The target is an ECF-subfamily RNA polymerase sigma-70 factor from Clostridia.

Target sequence: MGYPSRDEKQFRVIYESFYGQAFYTAWAILKDYNLAEDATQEAFIEVFTHFDKLPGEDNFLRWLKTVTARKAIDLWRKHRKSQAREQAAAGRSSQDSGFLATENKVLIYQLLQELPATYRQIIYLRFYCDFSVRETAEIMQVKEGTVKSRLHRALSYLKRKCEVAREVRELRRC

Starting minibinder sequence: MRSRRERRREEIEVLLEILIELFEDFLGSFEKEFERNGNEEALRFARRDRPGMFERFERMLEEIL

Predicted starting complex, target first:
Amino acid sequence: MGYPSRDEKQFRVIYESFYGQAFYTAWAILKDYNLAEDATQEAFIEVFTHFDKLPGEDNFLRWLKTVTARKAIDLWRKHRKSQAREQAAAGRSSQDSGFLATENKVLIYQLLQELPATYRQIIYLRFYCDFSVRETAEIMQVKEGTVKSRLHRALSYLKRKCEVAREVRELRRC
Amino acid sequence: MRSRRERRREEIEVLLEILIELFEDFLGSFEKEFERNGNEEALRFARRDRPGMFERFERMLEEIL
Repeated sequence: MGYPSRDEKQFRVIYESFYGQAFYTAWAILKDYNLAEDATQEAFIEVFTHFDKLPGEDNFLRWLKTVTARKAIDLWRKHRKSQAREQAAAGRSSQDSGFLATENKVLIYQLLQELPATYRQIIYLRFYCDFSVRETAEIMQVKEGTVKSRLHRALSYLKRKCEVAREVRELRRC
Repeated sequence: MRSRRERRREEIEVLLEILIELFEDFLGSFEKEFERNGNEEALRFARRDRPGMFERFERMLEEIL
């Protein structure tokens, strides 16, 4: 019965210690278990392949989250192109009567889905993954100014739509 | 009339509430997927950082607005 080598044992400790944080980062972008697992596995292939050149202990988690986020964005782009083509074909007979929120339940995550996807991703990366503006710009391959302006617009949109939805709900109660 | 500072503060509080509600929905969907197929360590991690995220969201909104 063979013992793992020192490098294999150290890699396994890293994998077990950080898998969840990588998966959380991928999940925030992809919201699909299999794609998030794929992005996470791709990130750990980078850990294994570059094991001798990993960042120091203080920077490793940030590096891992960034690599994972980049893999997730790449997968999202490939998946969205395929899904957009399918949606375009289906939408030709559209009956989406503007489901305009006759439902009282709720609403904020539905409103979030009305934003362009890259605006949603900036919210997730900045707030739920704690990436800086610079890191978010690098992950999404846009300028820092674009991150800042899209984030501001996304937040303004959400505030306005929540205010309107609350007003409509109050009128219908009476 | 409310001052600029008061209007900005109200906007931050509204957006903070929105971001927290979205986070709770995000976390709930993550937990459902991970309970089925996931790692208990990942769930523990996702739940652990709750108290600090609220303060961090507020600070970030103050910088953005």

All structures and binding changes described here are computed predictions, not measurements.

Q: Is the A46F+R56N variant predicted to bind the target worse than its parent, the starting design?

A: Yes, worse. In binder helix 3, R56 forms a salt bridge with target D130, which the shorter, neutral asparagine hardly reaches. Position 46 in helix 2 meets target Y24 as either alanine or phenylalanine. The lost charge pair is the likelier cause, though neither mutation is tested alone.

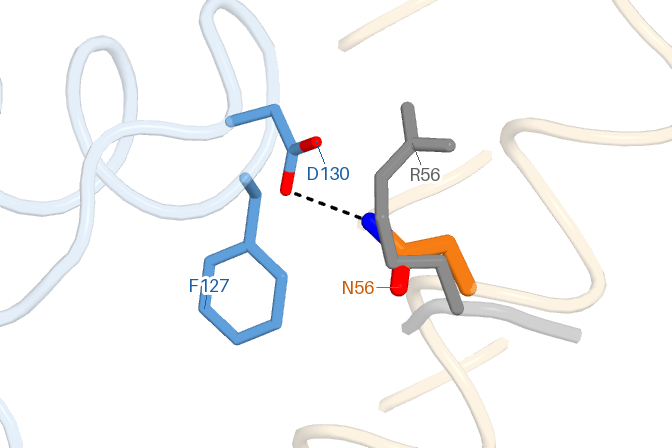
R56N beside target F127 and D130, with the old side chain gray, the new one orange and target residues blue. Throughout, dashed lines are the polar contacts of just the one model drawn; the text follows the consensus of the predictions, so the two can differ.

Q: Is the L61R variant expected to bind less or more avidly than the parent?

A: Far less avidly. L61 in helix 3 rests against target F127, whereas the arginine cannot be placed reliably. A charged group probably suits this hydrophobic spot poorly.

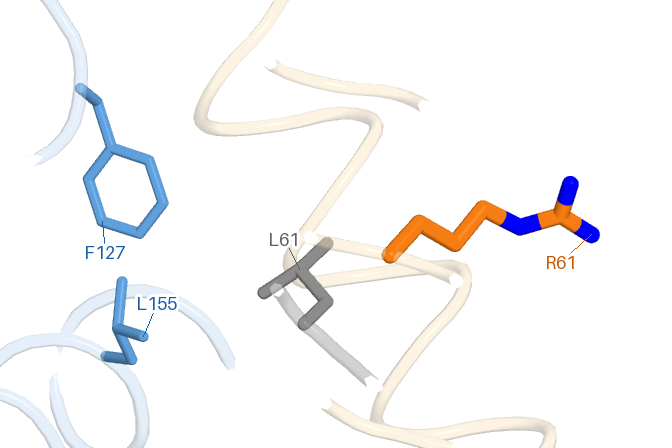
L61R with target F127 and L155.

Q: Should I expect E33L to boost binding?

A: Yes, a boost is predicted, and this variant becomes the parent. E33 in helix 1 contacts target W27, while leucine also reaches target F23 and Y33. This aromatic cluster plausibly prefers a nonpolar neighbor to a carboxylate. Elsewhere, binder S29 gains a hydrogen bond to target W27, and binder E41 gains one to the backbone of target G20.

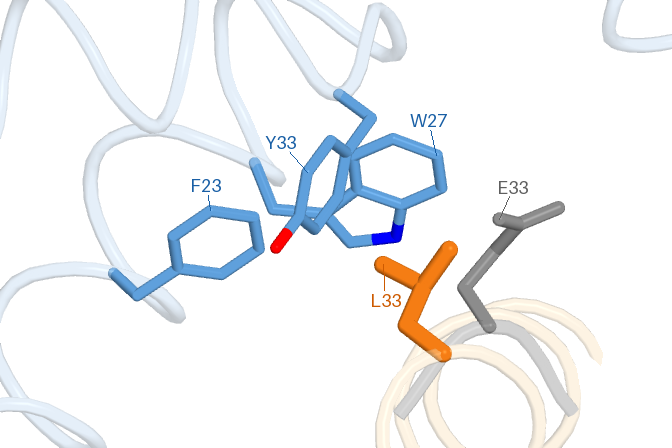
E33L with target F23, W27 and Y33.

Q: Gain, loss or no change in predicted binding from K32L+A42S?

A: Loss. K32 in helix 1 grazes target D96, and leucine finds no lasting partner. In helix 2, serine at 42 sits closer against target G20, but neighboring binder E41 loses its hydrogen bond to that residue's backbone. Crowding there or the missing positive charge could be responsible.

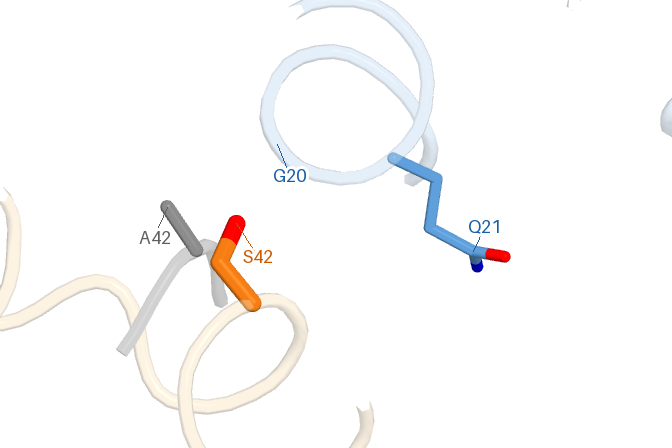
A42S with target G20 and Q21.

Q: Would F34W+F57W likely compromise the binder's hold on the target?

A: Yes, the modelled hold weakens. Both tryptophans keep the old contacts and add to them: W34 in helix 1 reaches target Y19, and W57 in helix 3 hydrogen-bonds to the backbone of target F127. However, binder I18 loses target L158, and binder L19 and S29 lose their hydrogen bonds to the target. The larger rings may nudge helix 1 out of position.

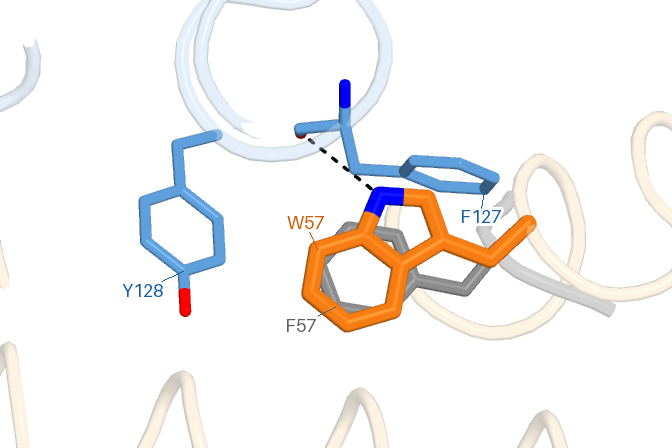
F57W with target F127 and Y128.

Q: Is the L19M variant predicted to bind more tightly or more loosely than the parent?

A: Neither; it should bind about as well, so L19 stays. Methionine at this helix 1 position keeps target F127 and adds target L155, but the backbone hydrogen bonds from binder positions 19 and 23 to target Y128 disappear. The gains and losses may cancel.

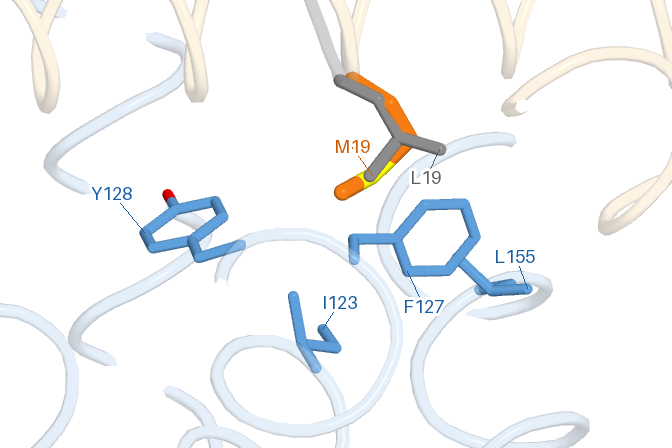
L19M with target I123, F127, Y128 and L155.

Q: Is the L15R variant going to bind the target worse?

A: Yes, far worse in the prediction. L15 in helix 1 lies against target L155 and K159, and the arginine's placement is too uncertain to describe. As at binder position 61, a charge probably disrupts nonpolar packing, and here target K159 could also repel it.

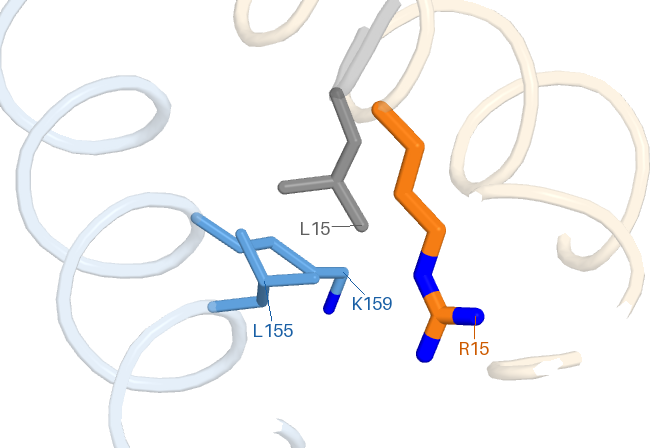
L15R with target L155 and K159.

Q: Does the modelled N39F+F45L variant bind less or more avidly than the parent?

A: Much less avidly. Phenylalanine at loop position 39 firms up a faint contact with target Y19. In helix 2, however, F45 lies against target Q21 and Y24, while leucine only skims the former. Losing that ring may outweigh the new contact, although the mutations are not separated.

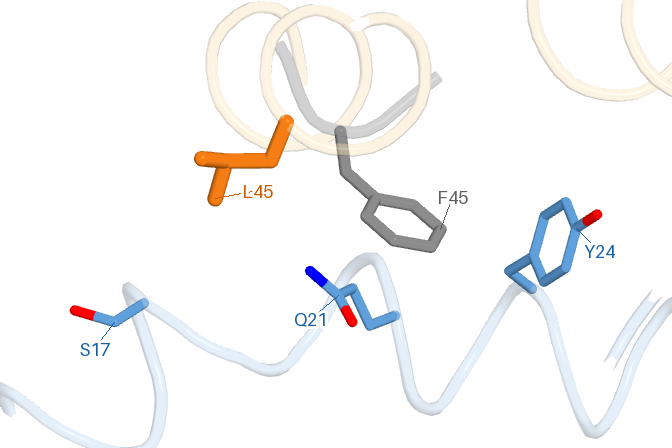
F45L with target S17, Q21 and Y24.

Q: Should I expect D25S+K32R to boost binding?

A: No, expect essentially no change, and the parent stays. In helix 1, D25 has no consistent partner in this parent, and serine merely brushes target Y109. Arginine at 32 gives up lysine's faint contact with target D96. Such marginal contacts seem to matter little.

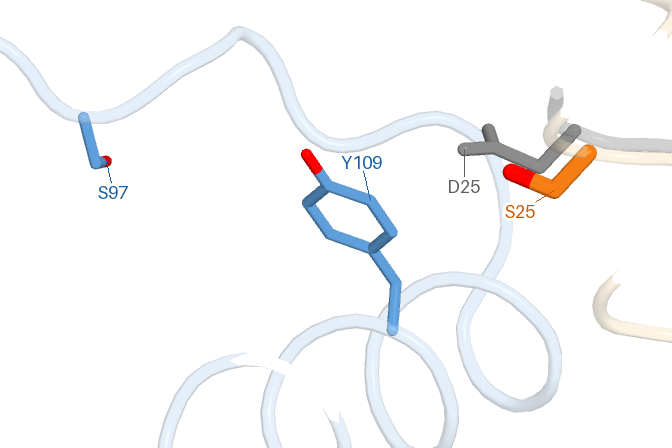
D25S with target S97 and Y109.

Q: Gain, loss or no change from M53F?

A: No real change in predicted binding, so M53 is retained. Either side chain at this helix 3 position only grazes target F127 and Y128. An aromatic ring presumably adds little unless it sits snugly against its partners.

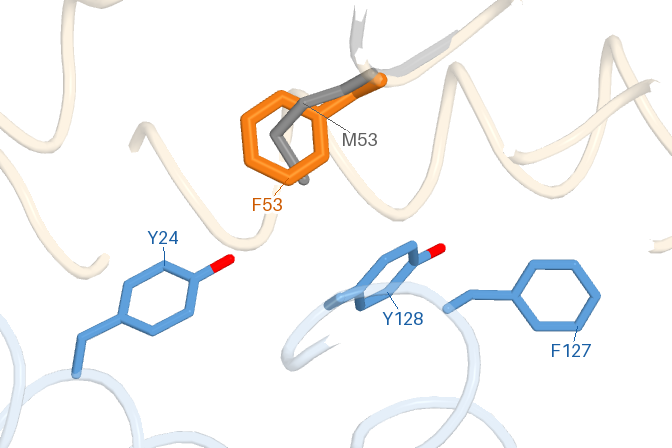
M53F with target Y24, F127 and Y128.

Q: Would E21Q+D25V likely compromise the binder's hold?

A: Unlikely; the hold is predicted to tighten, and both mutations join E33L in the parent. In helix 1, E21 contacts target N104 and K105, hydrogen-bonding to the latter's backbone, while glutamine lies against target K105 and I108. Valine turns the idle position 25 into a contact with target K105 and Y109. Removing two carboxylates probably suits this partly hydrophobic surface, but neither mutation can be credited alone.

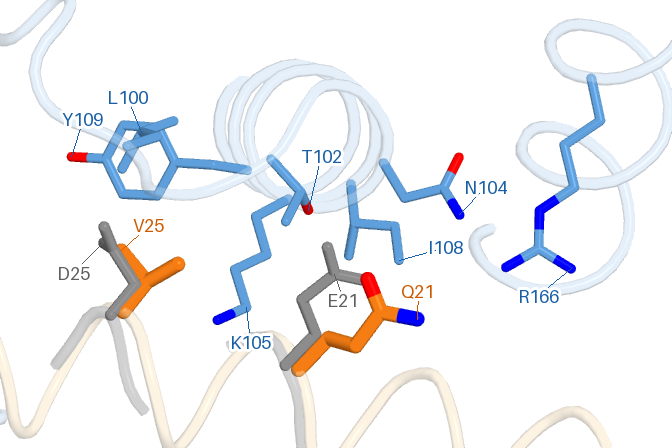
E21Q+D25V with target residues including N104, K105, I108 and Y109.

Q: Can you tell me whether the F30Q+F45E variant is expected to bind more tightly or more loosely than the parent?

A: Far more loosely. F30 in helix 1 nestles among target F23, Y24 and W27, and glutamine loses the first of these. Glutamate at 45 in helix 2 loses target Y24 and scarcely reaches target Q21. Polar side chains appear to be poor substitutes for rings on this aromatic face.

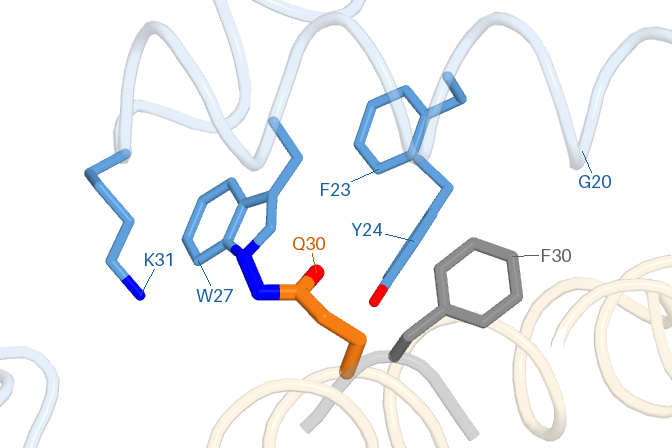
F30Q with target G20, F23, Y24, W27 and K31.

Q: Is the F30Q+D49Q variant predicted to bind the target worse?

A: Yes, much worse. Glutamine at 30 again loses target F23, and binder S29 parts from target W27. Loop position 49, previously unengaged, now meets target Y24, but this apparently cannot compensate.

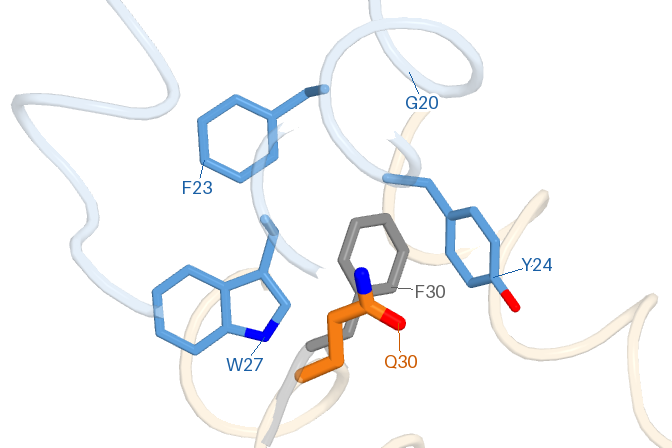
F30Q with target G20, F23, Y24 and W27.

Q: May I ask whether the E24D+F30Q variant is computed to bind less or more avidly than the parent?

A: Far less avidly. Shortening E24 in helix 1 to aspartate removes its salt bridge with target K105, and glutamine at 30 keeps only target W27. Every variant containing F30Q falls sharply, which points to the lost ring, though F30Q is never tested alone.

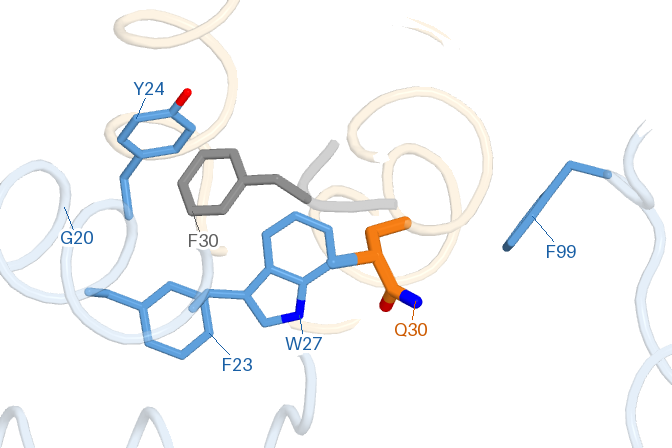
F30Q with target G20, F23, Y24, W27 and F99.

Q: Should I expect F26M to boost binding?

A: No, expect a steep decline. F26 in helix 1 spans two parts of the target, touching Y24, W27, A28 and K31 in one and Y124 and Y128 in the other. Methionine keeps most of these, trading target K31 for L112, while binder S29 loses its hydrogen bond to target W27. These small shifts hardly explain so large a drop; the site may need a flat, rigid ring.

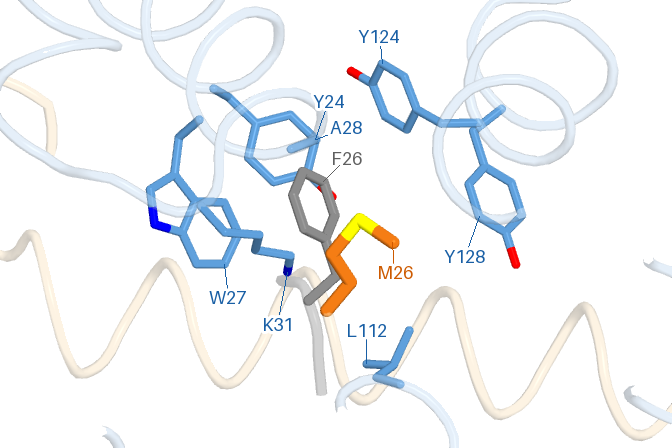
F26M with target Y24, W27, A28, K31, L112, Y124 and Y128.

Q: Gain, loss or no change in predicted binding from F26M+I64L?

A: A large loss. Methionine at 26 now loses target Y24 and K31. I64 in helix 3 contacts target L151, H152 and L155, whereas leucine keeps L151, loses L155 and hydrogen-bonds to H152 through its own backbone. F26M alone causes a large drop, so the effect of I64L is unclear.

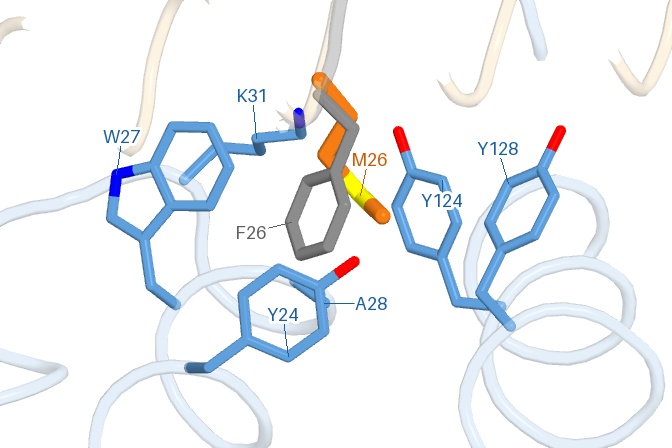
F26M with target Y24, W27, A28, K31, Y124 and Y128.

The best design overall carries E21Q+D25V+E33L and has a confidently predicted interface: MRSRRERRREEIEVLLEILIQLFEVFLGSFEKLFERNGNEEALRFARRDRPGMFERFERMLEEIL

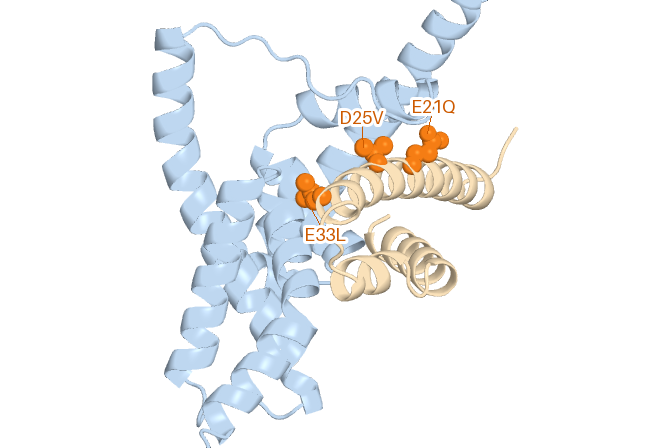
The final complex, with the target pale blue, the binder pale orange and the side chains changed by E21Q+D25V+E33L as orange spheres.

The predictions favor a binder that covers this target's aromatic and aliphatic surfaces with well-fitted nonpolar side chains. Around target F23, Y24 and W27, that means phenylalanine at binder position 26, probably also at 30 and 45, and leucine rather than glutamate at 33. Binder L15 and L61 suit the surface around target L155 and F127, where binder position 19 accepts leucine or methionine. Near target K105, I108 and Y109, binder Q21 and V25 together are preferred to two acidic residues. The salt bridges from binder R56 to target D130 and binder E24 to target K105 look worth keeping, though the evidence comes from paired mutations.

The predictions argue against arginine at binder positions 15 or 61, methionine or polar residues in place of the central phenylalanines, and enlarging both 34 and 57 to tryptophan. They favor adding contacts where the existing fit can be preserved.